Mutating a nanobody against a toxin-antitoxin protein

The target is the cytotoxic translational repressor of a toxin-antitoxin stability system from Verrucomicrobiota.

Target sequence: MYQVNFSDQAMRALGKLPTLEQMEVVEAFSSLTPEDLLAGRSDLGSVRRAGHTYHRLRVGEFRIYFEAKEGSLMAHYVLHRHTFADFAFRSHLPFADDEERLEQEGGFWKYLDEPKP

Starting nanobody, numbered sequentially rather than by an antibody scheme: EVQLVESGGGLVQPGGSLTLSCAASGFSIERNFMAWYRQAPGKKRELVAGIISGAIKFYMDSVKGRFTISRDNAKNSVYLQMNSLRAEDTAVYYCATKIVRRSGGTSRVYALWGQGTLVTVSS

In silico complex, binder last:
């Protein structure tokens, strides 16, 4: 059972979704357990980078990128699977039209690490 | 029919406290995701805090440590305790949930909102 947190940028991204989808994303994310993160669930993925382990949860059309630390979760960003290319363009990243391509970009993970206004 | 009714808003000075209440009727809150949203003048409605099954709670970063969401299943009510209030907390606060309604072999999901309660933080 985790304490759940959202960064300011994750909250702004969440706020762009229709309300029902906001509720579904938050509910699915908040329901994660430590056992879920250890299991090979098809809706979860992870990557180790620069001493961090980042996770991705799929909720319908959305992807939540987060870290888990000492009983808490921190959501860094929320993306719609059809907006990866637009996100990459706006963020000055190489073209990526799916989560696999985007998640291979080191610049994407840097984007998630850096504070944003 | 299902309904949410907020109460407890008012005028308070910076650093003050308020407790908001949300009474639900027509459904049980026990197994529902319940949330507080707020809308300041000229801004989009934003998620402030939520509570889900097993009493799992979450908060937007700017209110963490100052606001506490809780529920009382016996009273079918959700609360938002707001401490150390700031001018930027001024907003209409709404209680919300999602409702699943089955009809004719199909399911429909919709957001249920209360009418809101105004919180003004001003000296």
């Amino acid at each position: 059972m985790y304490q759940v947190n959202f960064s300011d940028q994750a909250m702004r991204a969440l706020g762009k979704l229709p309300t029902l989808e906001q509720m579904e994303v938050v509910e699915a994310f908040s329901s994660l357990t430590p056992e879920d993160l250890l299991a090979g669930r098809s809706d979860l993925g992870s990557v180790r980078r620069a001493g961090h382990t980042y996770h991705r949860l799929r909720v319908g059309e959305f992807r939540i990128y987060f870290e888990a630390k000492e009983g808490s979760l921190m959501a860094h960003y929320v993306l719609h699977r059809h907006t990866f290319a637009d996100f990459a363009f706006r963020s000055h990243l190489p073209f990526a039209d799916d989560e696999e391509r985007l998640e291979q970009e080191g610049g994407f993970w840097k984007y998630l690490d850096e504070p944003k206004p | 029919e299902v309904q949410l009714v907020e109460s407890g808003g008012g005028l308070v000075q910076p650093g003050g406290s308020l407790t908001l209440s949300c009474a639900a009727s027509g459904f049980s809150i026990e197994r529902n995701f319940m949330a507080w949203y707020r809308q300041a003048p000229g801004k989009k409605r934003e998620l402030v805090a939520g509570i889900i099954s097993g009493a799992i709670k979450f908060y937007m970063d700017s209110v963490k440590g100052r606001f506490t969401i809780s529920r009382d299943n016996a009273k079918n009510s959700v609360y938002l305790q707001m401490n150390s209030l700031r001018a930027e907390d001024t907003a209409v606060y709404y209680c919300a949930t999602k409702i699943v309604r089955r009809s004719g072999g199909t399911s429909r999901v919709y957001a249920l909102w209360g009418q809101g309660t105004l919180v003004t933080v001003s000296s």

All structures and effects on binding here are a prediction model's presumably reasonable guesses, not measurements.

Problem: What does proline in place of Lys98, in the binder's CDR3, do?

Solution: The variant ranks lower than the starting design, which remains the parent sequence. Lys98 lies against target Leu20 and Met23 and forms a salt bridge with Glu27. Proline has no charge and constrains the backbone, either of which may explain why no reliable binding pose emerges.

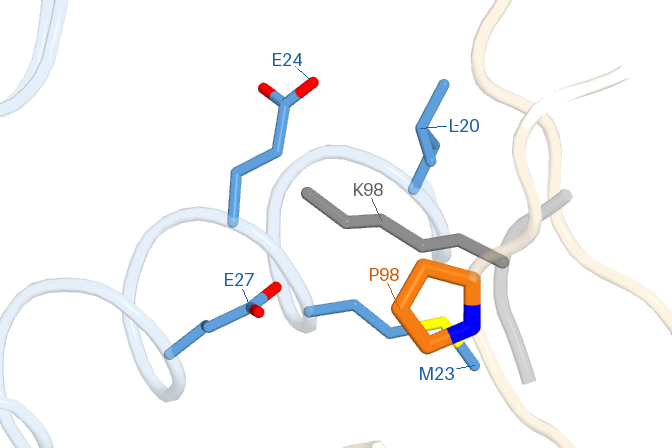
Proline in place of Lys98, with the old side chain gray, the new one orange, and target Leu20, Met23, Glu24 and Glu27 blue. Each close-up shows one of several predicted models, with close polar atoms joined by dashes; the text counts only contacts that most of the models share.

Problem: How does the binder fare with leucine in place of Phe58 in CDR2 and proline in place of Tyr110 in CDR3?

Solution: It underperforms in silico, and its placement becomes uncertain. Phe58 rests on target Phe6 and Val26, while Tyr110 only grazes Leu20. Losing the ring at 58 or distorting CDR3 could be responsible, and this variant cannot separate the two.

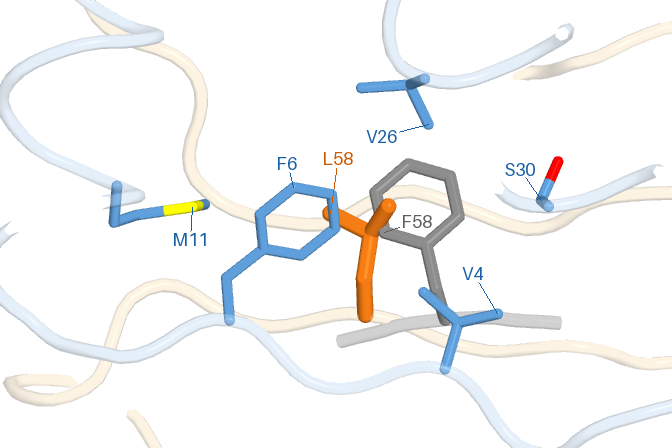
Leucine in place of Phe58, near target Val4, Phe6, Met11 and Val26.

Problem: What about valine in place of Ala111 in CDR3?

Solution: This is a better predicted binder and becomes the parent sequence. Alanine hardly reaches target Thr19, Leu20 and Met23, whereas valine packs against them all. Its extra methyl groups probably fill a gap over this largely nonpolar helical surface.

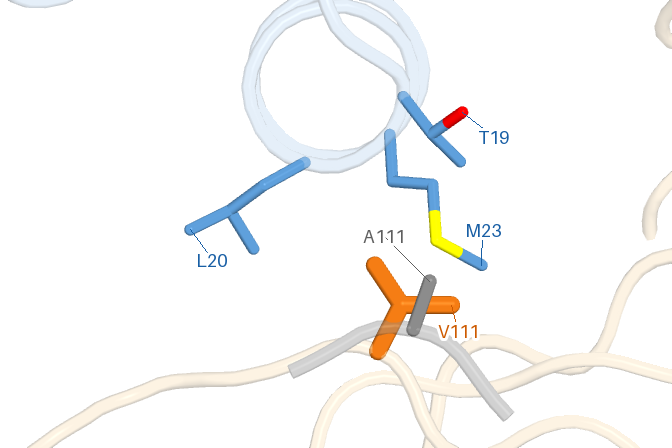
Valine in place of Ala111, with target Thr19, Leu20 and Met23.

Problem: What follows from leucine in place of Ile56 and tyrosine in place of Phe58, both in CDR2?

Solution: The variant ranks far worse and cannot be placed with confidence. In the parent sequence, Ile56 touches target Met1 and Ser30, and Phe58 sits against Phe6, Met11 and Val26. A hydroxyl may suit that greasy patch poorly, or leucine's different branching may fit badly at 56.

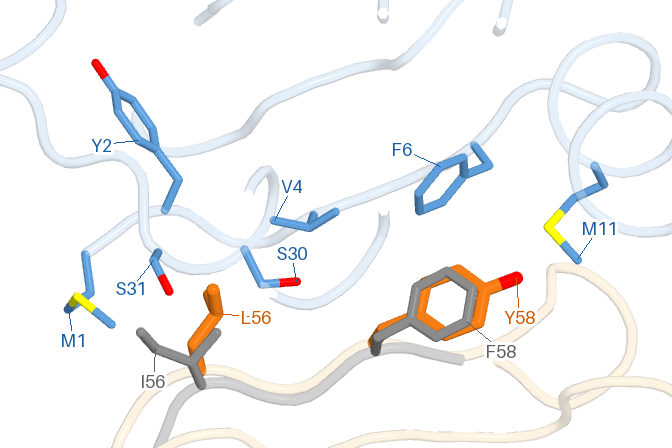
Leucine in place of Ile56 and tyrosine in place of Phe58, near target Met1, Phe6, Met11 and Ser30.

Problem: How does serine in place of the binder's Ile56 compare?

Solution: It ranks higher and is carried forward. Serine gives up the contact with target Met1 but stays against Ser30 and hydrogen-bonds to its backbone. Elsewhere, binder Lys64 gains contact with target Asn5. A small polar side chain seems better suited to this accessible stretch of backbone.

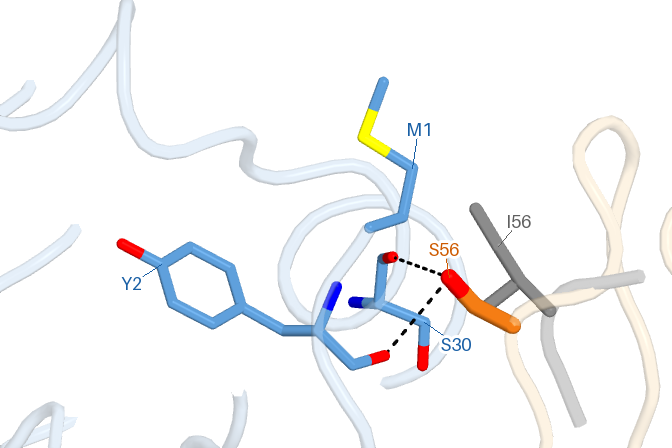
Serine in place of Ile56, with target Met1, Tyr2 and Ser30.

Problem: What happens with arginine in place of Phe33 in CDR1?

Solution: The result is a much poorer predicted binder, without a dependable pose. The phenyl ring covers target Met23, Val26 and Glu27. Arginine could in principle pair with the glutamate, but putting a charge over the methionine and valine likely costs more.

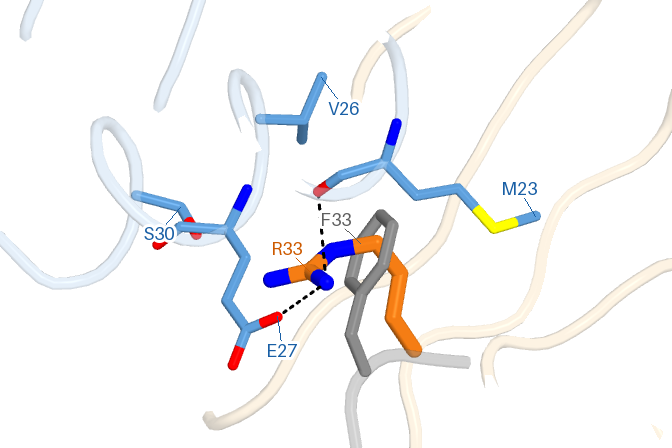
Arginine in place of Phe33, beside target Met23, Val26, Glu27 and Ser30.

Problem: What is the effect of tryptophan in place of Thr97, at the base of CDR3?

Solution: The variant ranks far lower. Threonine only brushes target Met23; tryptophan makes no consistent target contact, and the binder docks differently. The large ring may disturb the neighbouring binder residues that form the binding face.

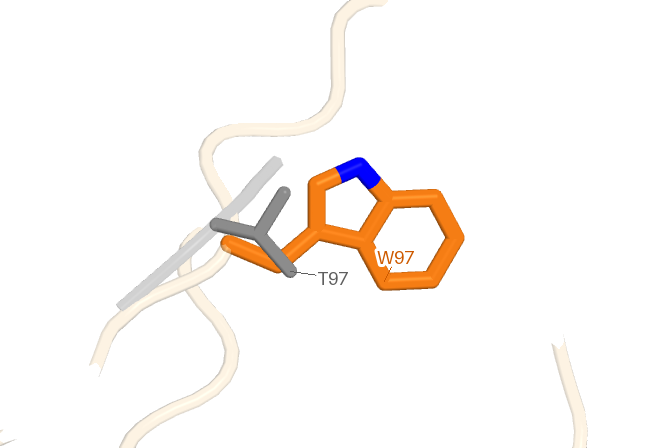
Tryptophan in place of Thr97, with the old binder laid onto the new pose and no target residue close enough to draw.

Problem: Where does methionine in place of the binder's Phe58 rank?

Solution: About level with the parent sequence, which keeps phenylalanine. Methionine preserves the contacts with target Val4, Phe6 and Val26 and also reaches Met11. This patch appears to need hydrophobic bulk more than an aromatic ring.

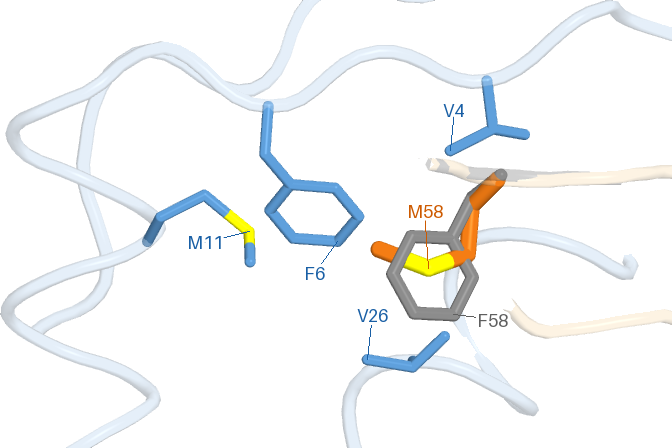
Methionine in place of Phe58, with target Val4, Phe6, Met11 and Val26.

Problem: What do alanine in place of Lys98 and serine in place of Thr106 do in CDR3?

Solution: Together they underperform in silico. Alanine still touches target Met23 but loses Leu20, Glu24 and the salt bridge to Glu27. Binder Phe33 and Ser56 also let go of target Glu27 and Ser30, although binder Leu47 and Ile52 gain contacts. Position 106 has no lasting target contact either way, so the missing lysine is the likelier cause, though it is not isolated.

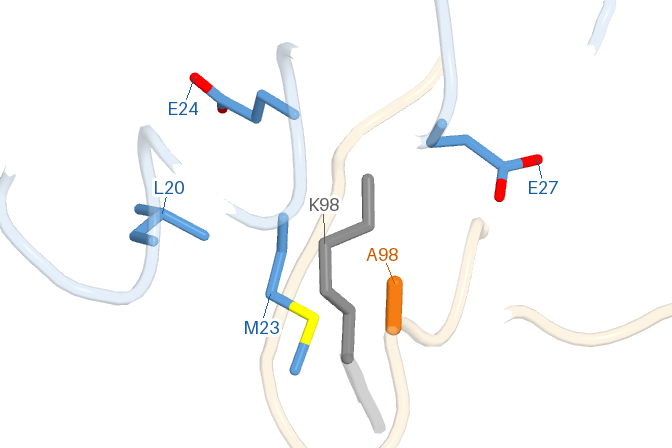
Alanine in place of Lys98, near target Leu20, Met23, Glu24 and Glu27.

Problem: What comes of phenylalanine in place of Gly54 in CDR2?

Solution: The ranking is essentially unchanged, and the mutation is not kept. Like glycine, phenylalanine only skims target Met1, so the ring apparently finds little to cover. Binder Lys64 loses its contact with target Asn5.

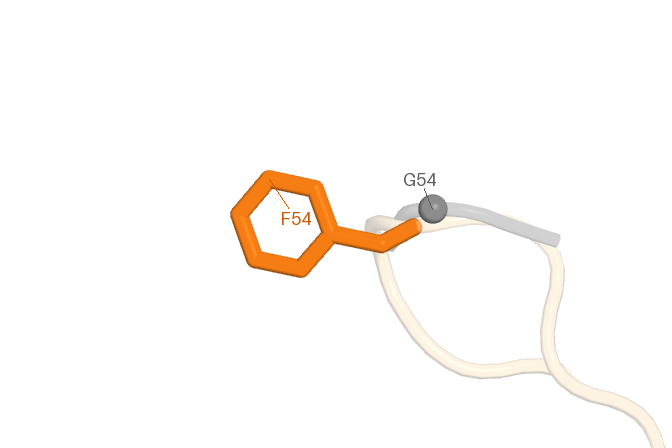
Phenylalanine in place of Gly54, with no target residue near enough to be shown.

Problem: How does lysine in place of the binder's Ser56 perform?

Solution: It ranks worse. Serine hydrogen-bonds to the backbone of target Ser30, while lysine bonds to the backbone of Ser30, Ser31 and Leu32 and touches Met1. These contacts do not explain the decline; immobilising and desolvating a long, charged chain is one possible cost.

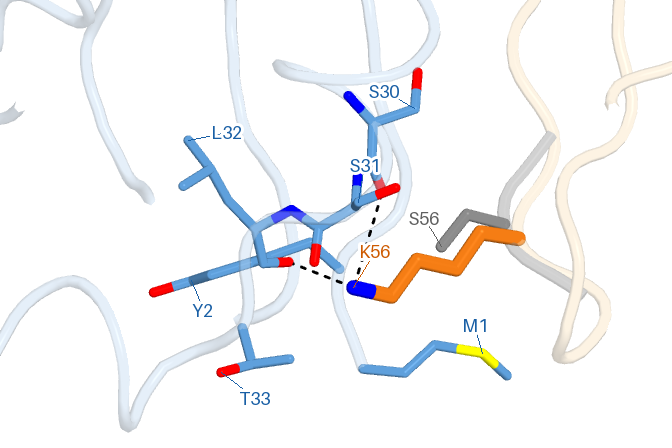
Lysine in place of Ser56, with target Met1, Ser30, Ser31 and Leu32.

Problem: And asparagine in place of the binder's Phe33?

Solution: This gives a poorer predicted binder. Asparagine hydrogen-bonds to target Glu27 but abandons Met23 and Val26, while binder Ser56 and Lys64 lose their packing against target Ser30 and Asn5. As with arginine, a polar group seems a poor exchange for nonpolar cover.

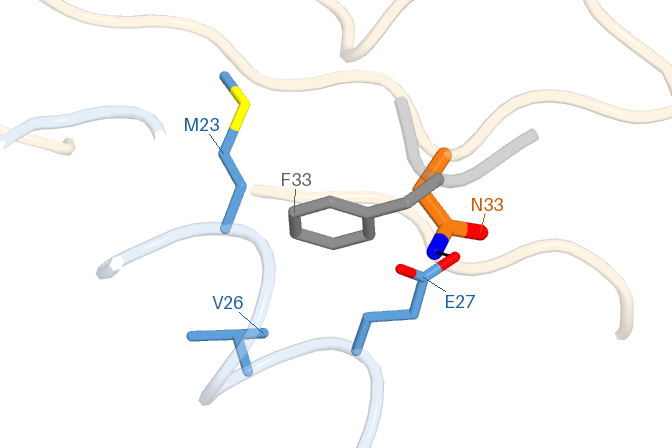
Asparagine in place of Phe33, beside target Met23, Val26 and Glu27.

Problem: What if CDR2 has valine in place of Ile52 and leucine in place of Phe58?

Solution: The variant ranks about the same, and the parent sequence stands. Valine keeps target Glu27 and Ser30 but loses Ser31; leucine keeps Val4 and Val26 but loses Phe6. Smaller hydrophobic residues seem tolerated. That casts suspicion on Pro110 in the earlier Leu58 variant, although the background differs.

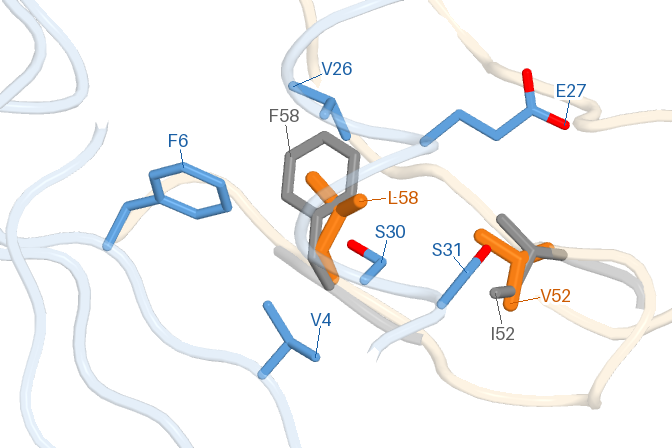
Valine in place of Ile52 and leucine in place of Phe58, near target Val4, Phe6, Val26, Glu27, Ser30 and Ser31.

Problem: What does threonine in place of Lys57 in CDR2 do?

Solution: Predicted binding hardly changes, and lysine stays. Lysine makes only glancing contact with target Val4, as threonine does with Gln3 and Val4, which suggests that this side chain contributes little.

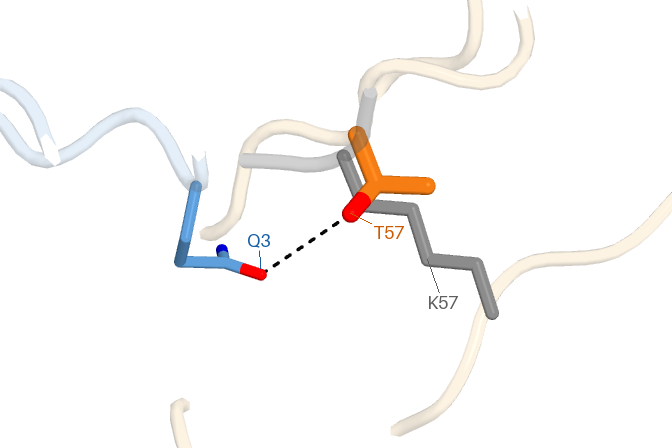
Threonine in place of Lys57, with target Gln3.

Problem: How does the binder respond to asparagine in place of Gly54 in CDR2 and serine in place of Val109 in CDR3?

Solution: It outperforms the parent sequence in silico, and both mutations are carried forward. Where glycine merely grazes target Met1, Asn54 hydrogen-bonds to the backbone of Tyr2. Binder Ser56 leaves target Ser30 to bond with Gln3 and the backbone of Val4, and binder Ile52 also reaches Val4. Ser109 gives up valine's packing against target Leu20, only brushing it and Glu24. The new polar links to the target's N-terminal segment plausibly explain the gain, but neither mutation is tested alone.

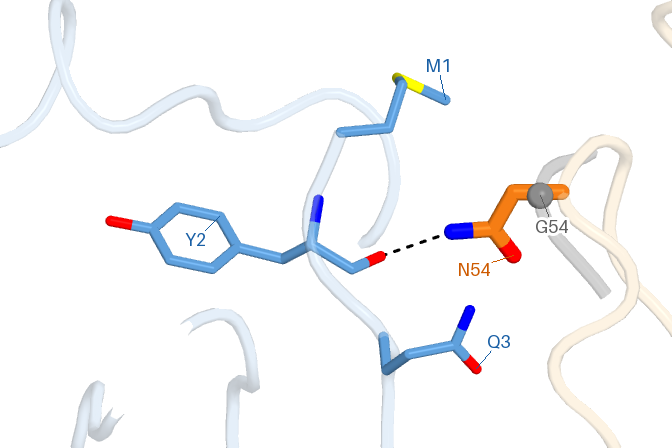
Asparagine in place of Gly54, near target Met1, Tyr2 and Gln3, with the old binder laid onto the new pose.

Problem: What results from lysine in place of Phe33 and asparagine in place of Lys98 in the binder?

Solution: The pair underperforms badly in silico, leaving no trustworthy pose. It removes both the ring over target Met23 and Val26 and the lysine that lies along Leu20, Met23 and Glu24 and pairs with Glu27. Either loss could undermine the predicted hold on this helix.

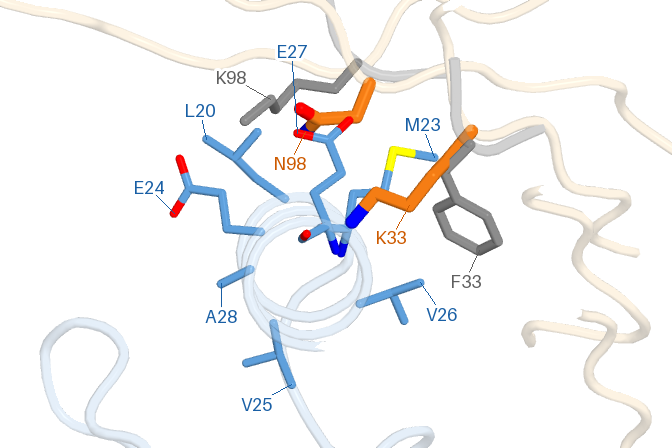
Lysine in place of Phe33 and asparagine in place of Lys98, laid onto the earlier design's pose, near target Leu20, Met23, Glu24, Val26 and Glu27.

Problem: Where does leucine in place of the binder's Ser56 rank?

Solution: Far lower than the parent sequence. Serine's hydrogen bonds to target Gln3 and the Val4 backbone disappear, leucine finds no stable contact, and binder Ile52 loses Val4 too. Leucine has no hydroxyl and is probably too bulky to sit so close to the target strand.

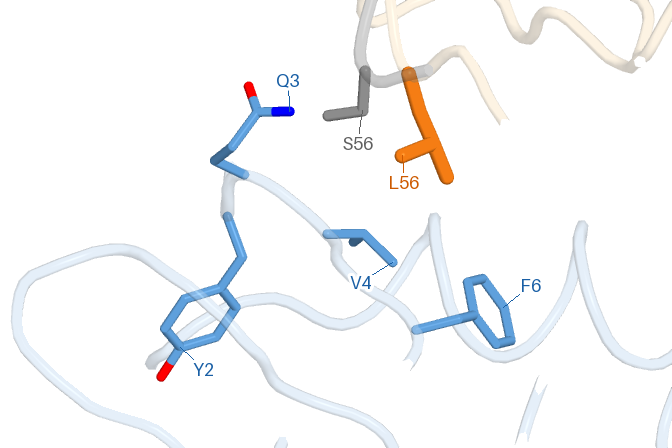
Leucine in place of Ser56, with target Tyr2, Gln3, Val4 and Phe6.

Problem: What about leucine in place of Ser53 in CDR2?

Solution: The variant ranks lower and is set aside. Neither residue consistently touches the target, so direct contacts do not explain the result. Binder Met60 loses target Met11, which may reflect an indirect shift.

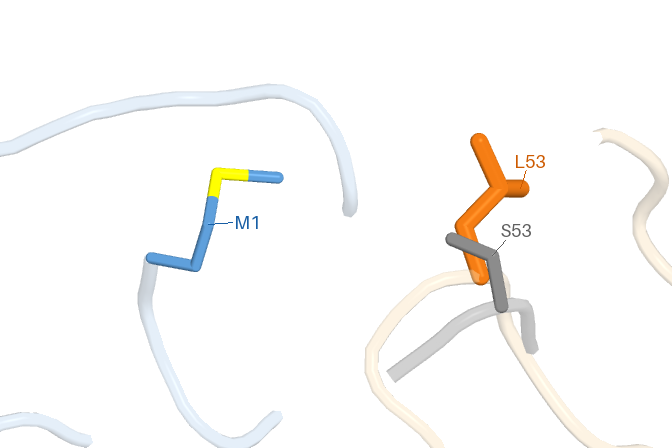
Leucine in place of Ser53, with target Met1.

The best design overall has asparagine in place of Gly54, serine in place of Ile56, serine in place of Val109 and valine in place of Ala111. It ranks far higher than the starting nanobody, and its interface is predicted with confidence.

Final sequence: EVQLVESGGGLVQPGGSLTLSCAASGFSIERNFMAWYRQAPGKKRELVAGIISNASKFYMDSVKGRFTISRDNAKNSVYLQMNSLRAEDTAVYYCATKIVRRSGGTSRSYVLWGQGTLVTVSS

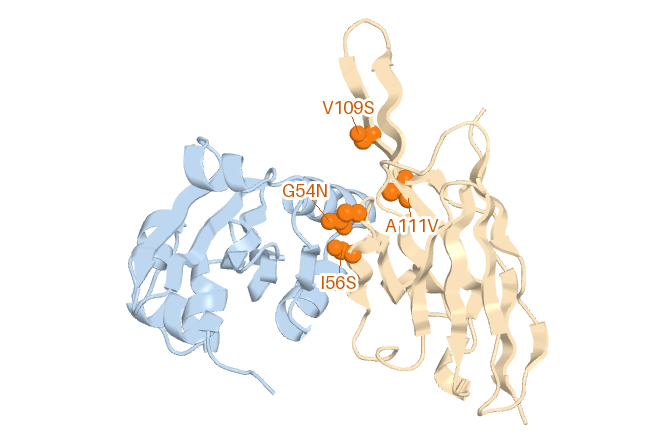
The whole final complex, with the target pale blue, the binder pale orange and the side chains that differ from the start as orange spheres.

The predictions favor a binder that covers the target helix around Met23 with nonpolar groups and offers a positive charge to Glu27. That means phenylalanine at binder position 33, lysine at 98 and valine at 111. Framework Tyr37 and Trp113 add contacts at target Thr19, Met60 meets target Met11, and Asp61 and Lys64 form salt bridges with target Arg12 and Asp8 respectively, although Asp61 also lies near the like-charged Asp8. None of these framework positions is varied.

In CDR2, the predictions favor hydrophobic residues at 52 and 58, with some freedom of shape, and a small polar serine at 56 that can hydrogen-bond to the target backbone. Asn54 adds another such bond and is favored in combination with Ser109. They argue against polar or charged residues at 33, replacing Lys98, larger side chains at 56, leucine at 53, tryptophan at 97 and, less certainly, proline at 110.